The target is a GIY-YIG domain-containing protein.

Target sequence: MAKLDMEGPFPLNDAEIDRQVTRKSPGNYGLGYTKDNGTFIVEYVGRSDDDVNNRLHDWTGKKYKKFKYSYAANAKEAYEKECRNYHDFGGSDDLDNDIHPARPSGTSLKCPVCNH

Starting antibody Fv, numbered sequentially along each chain: VH: QVQLQQSGPRLVRPSQTLSLTCAISGDSDSNERLAWSWIRQSPSRGLEWLGRTVYVEEWTDDYAVSVKSRITVNPDTSRNQFTLQLNSVTPEDTALYYCARSPREGSIISGYFDYWGQGTLVTVSS VL: QSALTQPASVSGSPGQSITISCTGTSSLIGDRNFVSWYQQHPDKAPKVLLYEVSKRYSGVSSRFSGSKSGNTASLTISGLQAEDQADYHCSSKGKSGIYVFGGGTKLTVL

The two are predicted to dock like this:
């Protein structure tokens, strides 16, 4: 069973993002909703190379109801975790993500799971 | 205003390659916020999405299963255009071909096409 | 044989409301929110009306509205006008970013 290894889920709104995500840091996030039985359903996975709080605010007001997040030590860790999350949850076949995670700008990092 | 202007031959013989060009003019968002598609329309199949190219560090492509073995979509940023190549055409490829644009946000390509070319009717016959 | 089914034609009188249906599967409609609607006049390219089921594209009249129930999406045109006579297409962005279009509906304004 795939897991995000993240904090949450929390309601996806500006106030809750600021309450929960208090550090300016690279990190990862999952967007989705909670079923009546409490299971969090992942619909989209992403990262920020510098400020996951700021990135999460871009998603408020869209279709997603809740978020999970985690910090990363740096852009490399965030990218590699985004890639693992993307593949673990079925990639573009199952997620709203239509394209594979993009490597951090100016790097030659490779996806740890596939040939990207 | 963004405009998509198509060009290319209107008659192609069976087994040959259909090549069409879509030229982009006017103010447009950066390629990191856009995806470029080819769509065709025929009386028997209606509108049919063929494929797209999208910029993610480099141009990447996705194609409809029905044409995946025969299709290439090539961007040409120096000329602000992109092309369709469809190999080994048959009379069933006769259709009105459109290029089209989709907005993009992060890893999500929008579910709609906001700008369309004027259409090019391509006939495949001997 | 499209995976999205639309009626071949519908008709209405000026001032009336009409609804065009688009029925698919849970993987295209029921569990997805990427349904779009296009208007196409004769000899013209399609123009987007709605996206994400019910959101109006910039500049589109509020006479056009959209909804979804189960595996059926609907386009409603209120206050029908002669200029609304056109073909209407639904589409959905399915898994892996693969687009599917309905067969189209010809609207006649009587």

All structures and binding changes here are computed predictions about modelled interfaces, not measurements.

Round 1. What happens when VH V54E in CDR-H2 is combined with VH S107R in CDR-H3?

Prediction: A large loss. In the starting baseline, VH V54 rests on target I99, while VH S107 lies against target Y44 and N97 and makes backbone hydrogen bonds to Y44, D98 and I99. The variant cannot be placed reliably, so its contacts are unknown and neither mutation can be blamed alone.

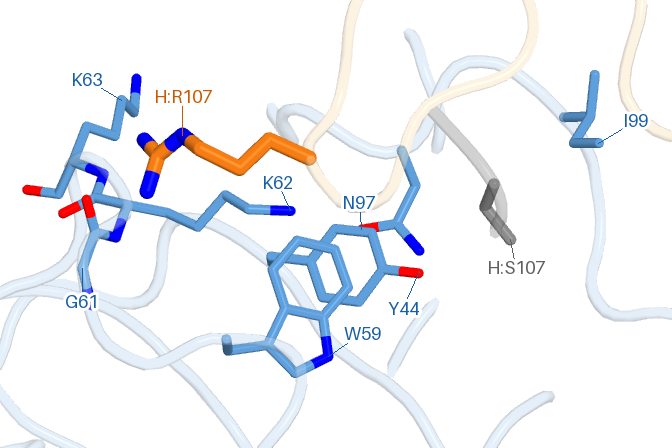
VH S107R overlaid on the baseline pose near target Y44, W59, N97 and I99, with the old side chain gray, the new one orange and target residues blue. The close-ups each come from a single predicted structure, whose polar contacts are dashed; some don't hold up in repeat predictions, and the text doesn't count them.

Round 2. How does VH S107I fare on its own?

Prediction: The variant is expected to bind much more weakly, again with no dependable pose. Isoleucine branches close to the main chain, which may disturb the backbone hydrogen bonds this position makes.

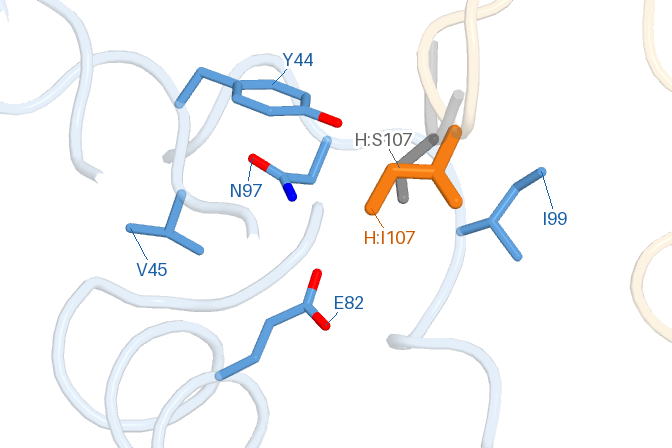
VH S107I beside target Y44, E82, N97 and I99.

Round 3. What does asparagine do at the same position, in VH S107N?

Prediction: A gain, and this variant becomes the baseline. Asparagine preserves the backbone hydrogen bonds and the packing against target Y44, while trading contact with target N97 for I99. Elsewhere, VH E57 meets target A102 and VH E105 settles against target W59 and K62, although VL K95 loses its salt bridge to target D94. A compact amide may let the surrounding loops sit more snugly.

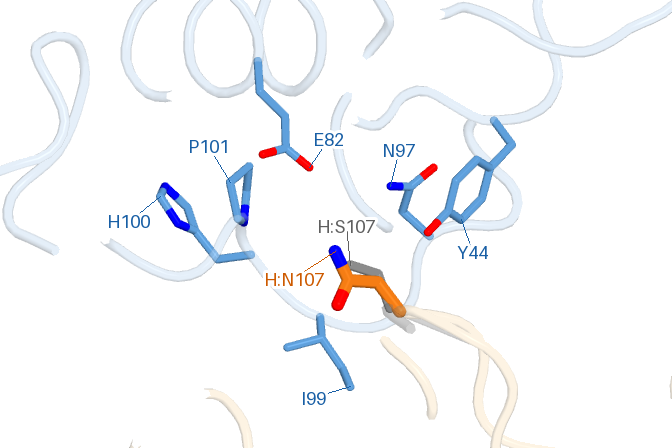
VH S107N among target Y44, E82, N97 and I99.

Round 4. What follows from VL N33D in CDR-L1?

Prediction: The mutation is tolerated, with essentially no change, and is not kept. The asparagine has no steady contact, whereas aspartate forms a salt bridge with target K63. The cost of drawing both charges out of water may offset their attraction.

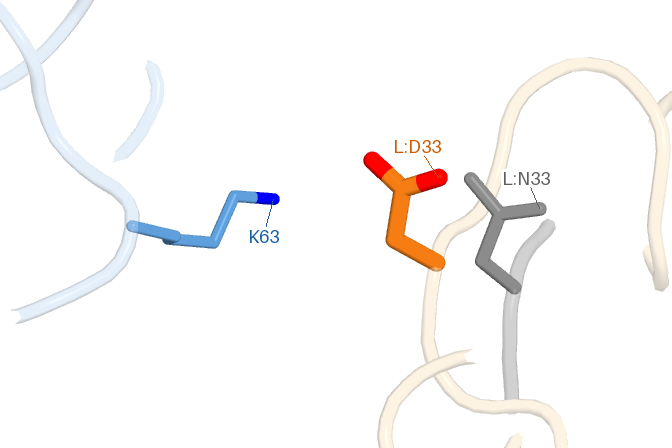
VL N33D with target K63.

Round 5. How does the interface respond to VH N107R?

Prediction: The modelled interface deteriorates, so asparagine stays. Arginine makes a salt bridge with target E82 but approaches the positive target R47 and loses the backbone hydrogen bond to target I99. VH E57 also ends up near a like charge, target D49. These costs plausibly outweigh the new ion pair.

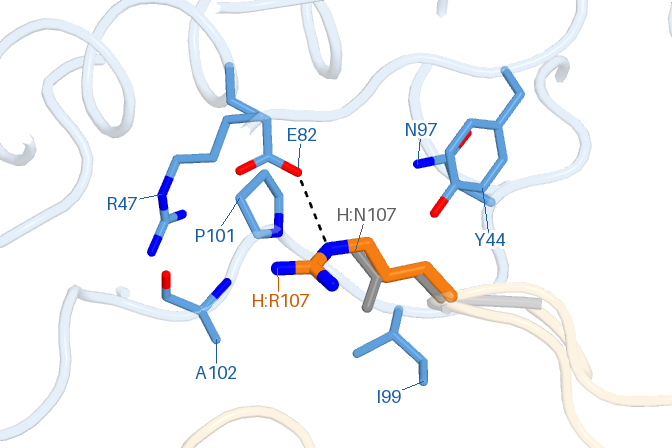
VH N107R near target Y44, R47, E82 and I99.

Round 6. What comes of pairing VH V54Y with VH P103K in CDR-H3?

Prediction: The pair is advantageous in the model, and both mutations join the baseline. VH V54 only grazes target I99 at this stage, while the larger tyrosine packs against it. Neither proline nor lysine at VH 103 makes steady contact. Better coverage of a hydrophobic side chain is a reasonable explanation, but removing proline could also alter the loop, and the two effects cannot be separated.

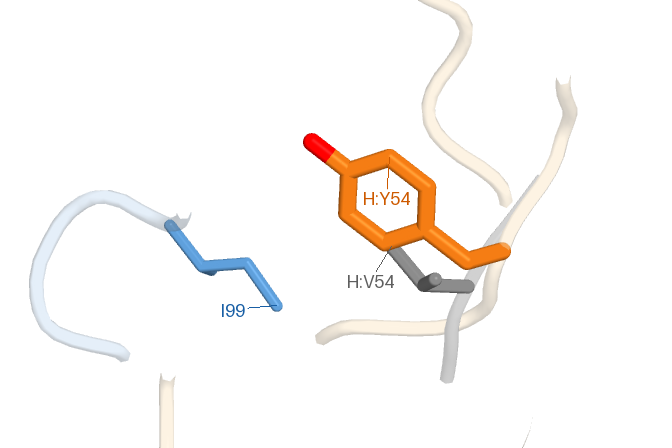
VH V54Y with target I99.

Round 7. How do VH N107D and VL S96T, in CDR-L3, perform together?

Prediction: A loss, leaving the baseline unchanged. In the current baseline, VH N107 hydrogen-bonds to target E82. Aspartate retains the backbone bonds but sets a negative charge beside that glutamate. VL T96 keeps the serine's backbone bond to target S92 and drops its hydrogen bond to target D93. Either change could contribute.

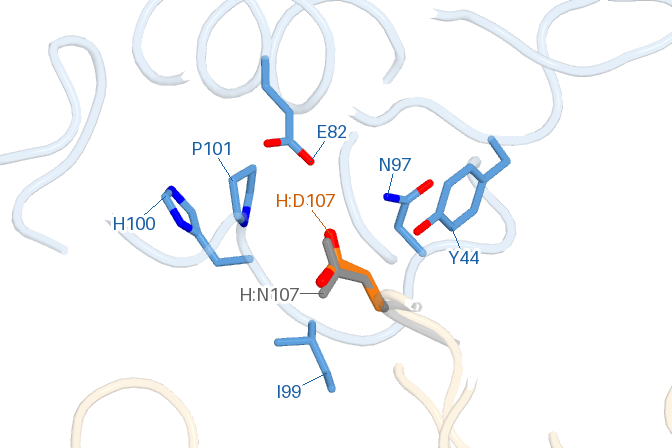
VH N107D beside target Y44, E82, N97 and I99.

Round 8. What does VL N33D do now that the baseline includes VH V54Y and P103K?

Prediction: The variant is expected to bind more tightly, and the mutation is carried forward. Where asparagine just brushes target K63, aspartate both packs against it and forms a salt bridge, despite lying near the negative target E43. The salt bridge also forms in round 4, so the added packing may make the difference. A mutation's value can depend on its background.

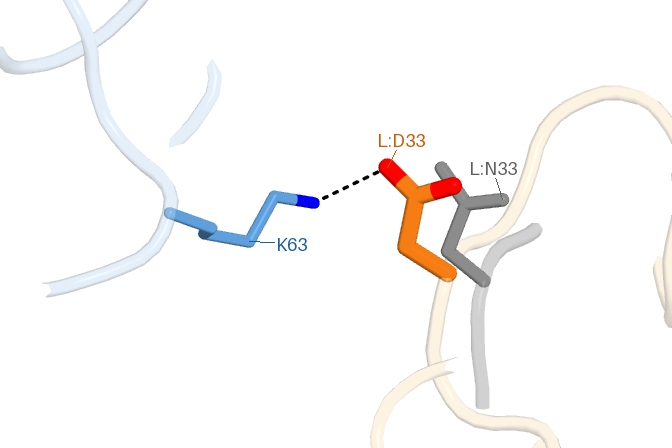
VL N33D next to target K63.

Round 9. What is the effect of removing a side chain with VL S96G?

Prediction: Modelled binding is about the same, and the baseline keeps serine. Glycine gives up the side-chain hydrogen bonds to target S92 and D93 but preserves the backbone bond to S92. This suggests that the main chain matters more here than the hydroxyl.

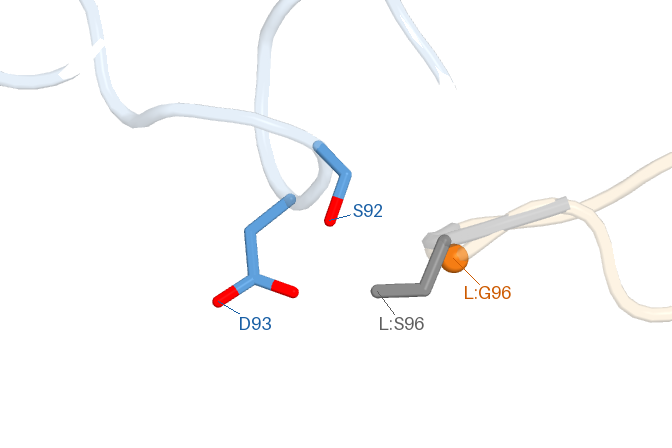
VL S96G with target S92 and D93.

Round 10. What happens with VH I109R in CDR-H3 plus VL F34L in CDR-L1?

Prediction: The combination is severely damaging in the model and is dropped. In the baseline, VH I109 lies against target D98 and I99, with a backbone hydrogen bond to D98, and VL F34 rests on target D96. The variant has no trustworthy pose. Adding a flexible cation and removing an aromatic ring may upset this packing, though their shares are unknown.

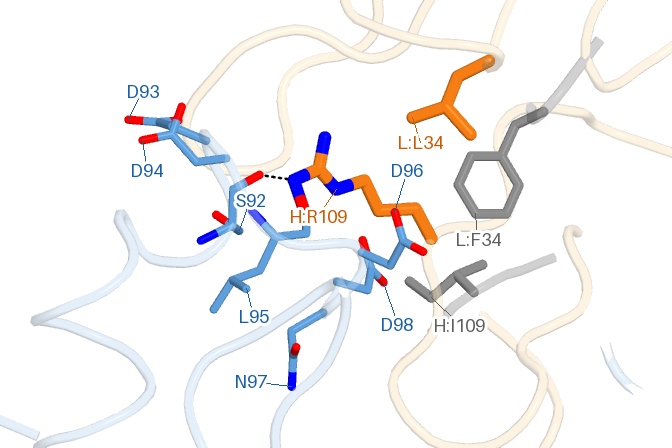
VH I109R and VL F34L along the target stretch from S92 to D98.

Round 11. How does a larger side chain fare in CDR-H3, with VH I108W?

Prediction: The modelled interface deteriorates sharply, so isoleucine remains. It nestles among target Y44, W59, Y64 and D96, and tryptophan keeps all of these except Y64. Meanwhile, VH V56 loses target I99, VH R33 pairs with target D58, and VH E105 pairs with target R55 while nearing the like-charged D58. Such scattered changes suggest that the bulky ring fits only by displacing its neighbours.

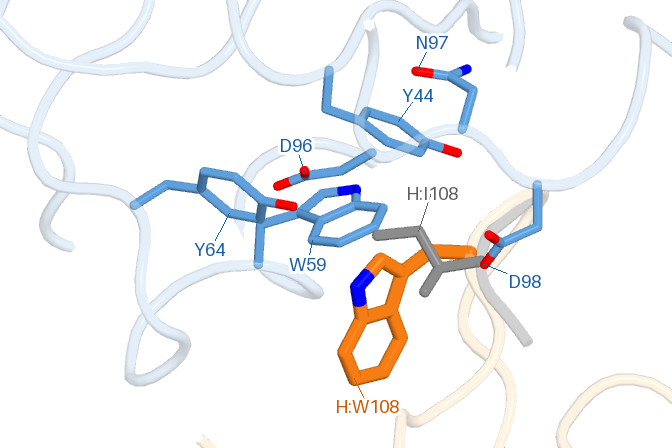
VH I108W among target Y44, W59, Y64 and D96.

Round 12. What results from VH I109Y together with VL K95N in CDR-L3?

Prediction: A large loss, and neither is kept. Tyrosine preserves the isoleucine's contacts with target D98 and I99. Asparagine, like lysine, touches target D93, and adds a hydrogen bond to its backbone. Elsewhere, VL K93 loses packing with target D98 and VL S96 loses its bond to target D93, while VL R32 and F34 gain contacts with target D96 and K63, respectively. These mixed changes do not explain the size of the loss.

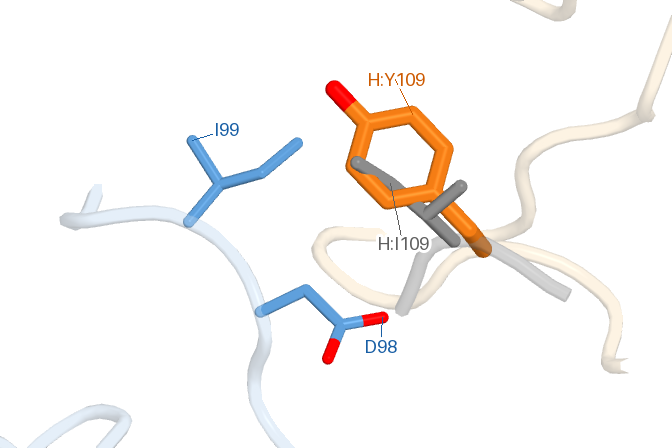
VH I109Y with target D98 and I99.

Round 13. How does the pair VH Y54F and VH N107L compare with the baseline?

Prediction: The variant is expected to bind more weakly and is set aside. Phenylalanine still covers target I99. Leucine keeps the asparagine's packing and backbone bonds but cannot hydrogen-bond to target E82. That missing bond is a plausible cause, although the tyrosine hydroxyl disappears at the same time.

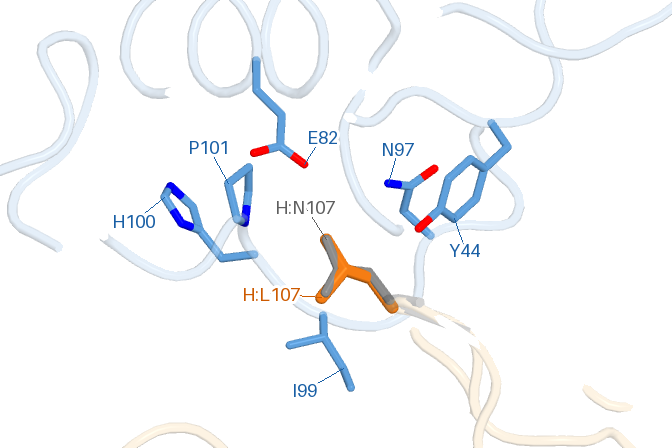
VH N107L near target Y44, E82 and I99.

Round 14. What do VH I109Q and VL K95F do in combination?

Prediction: Computed binding is far weaker, and the baseline stands. The antibody shifts position. VH 109 leaves target D98 and I99 and merely skims target N54, VL 95 moves from target D93 to N53, and VH E105 loses target W59. The pair appears to undermine the original binding mode, with neither mutation singled out.

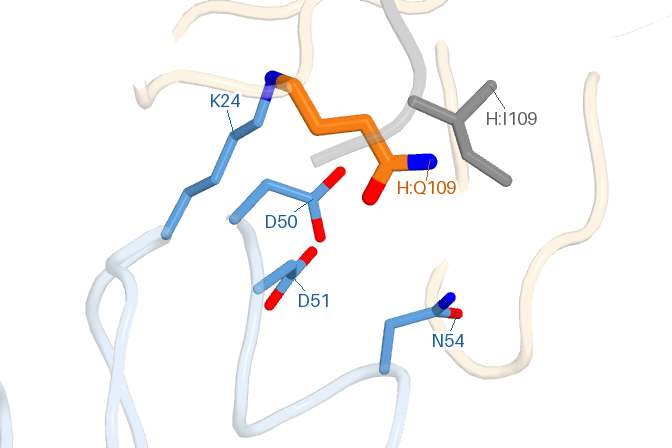
VH I109Q near target K24, D50, D51 and N54, with the baseline binder overlaid on the variant's pose.

Round 15. What is the effect of VL G97D in CDR-L3?

Prediction: The mutation is damaging in the model, so glycine stays. Its backbone hydrogen-bonds to target D98, whereas aspartate makes no lasting contact. Neighbouring VL S96 also loses its bonds to target S92 and D93, although VL K95 gains one to the backbone of target D93. An acidic side chain may reshape the loop or be repelled by this acidic stretch of the target.

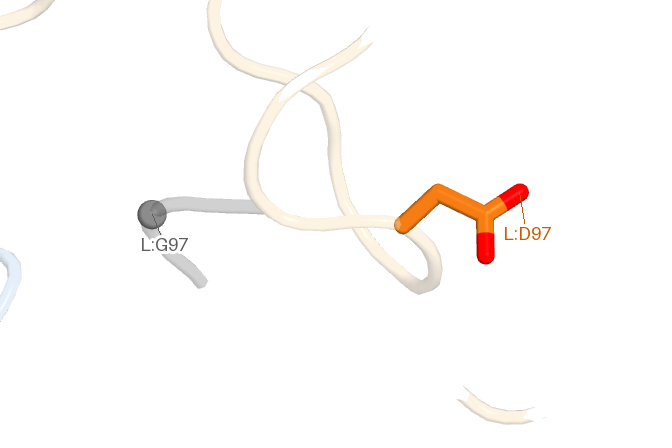
VL G97D, with the baseline binder overlaid on the variant's pose.

The best design overall is the round 8 variant, carrying VH V54Y, P103K and S107N with VL N33D. It is predicted to bind much more tightly than the start, and its interface is modelled with confidence.

Final sequence: VH: QVQLQQSGPRLVRPSQTLSLTCAISGDSDSNERLAWSWIRQSPSRGLEWLGRTYYVEEWTDDYAVSVKSRITVNPDTSRNQFTLQLNSVTPEDTALYYCARSKREGNIISGYFDYWGQGTLVTVSS VL: QSALTQPASVSGSPGQSITISCTGTSSLIGDRDFVSWYQQHPDKAPKVLLYEVSKRYSGVSSRFSGSKSGNTASLTISGLQAEDQADYHCSSKGKSGIYVFGGGTKLTVL

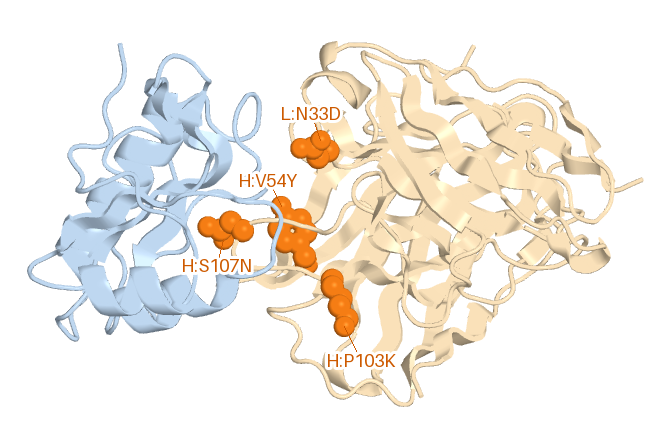
The whole final complex, with the target pale blue, the binder pale orange and side chains that differ from the start as orange spheres.

Against this target, the predictions favor an interface centred on VH 107 to 109, held by backbone hydrogen bonds to target Y44, D98 and I99. Asparagine is the best residue tried at VH 107, probably because it is compact and can donate a hydrogen bond to target E82. Isoleucine suits the target's aromatic cluster at VH 108. It is also the safest choice at VH 109, where every replacement accompanies a large predicted loss, though always alongside a second mutation.

Around this core, the favored design covers target I99 with an aromatic ring at VH 54, introduced together with VH K103. It offers VL D33 to target K63, VL F34 to target D96, VL K93 to target D98 and VH E57 to target R103. Serine or glycine serves at VL 96, and glycine is preferred at VL 97.

The predictions argue against isoleucine or a charge at VH 107, tryptophan's bulk at VH 108 and aspartate at VL 97. They also caution against giving up existing backbone bonds or close packing for a new salt bridge.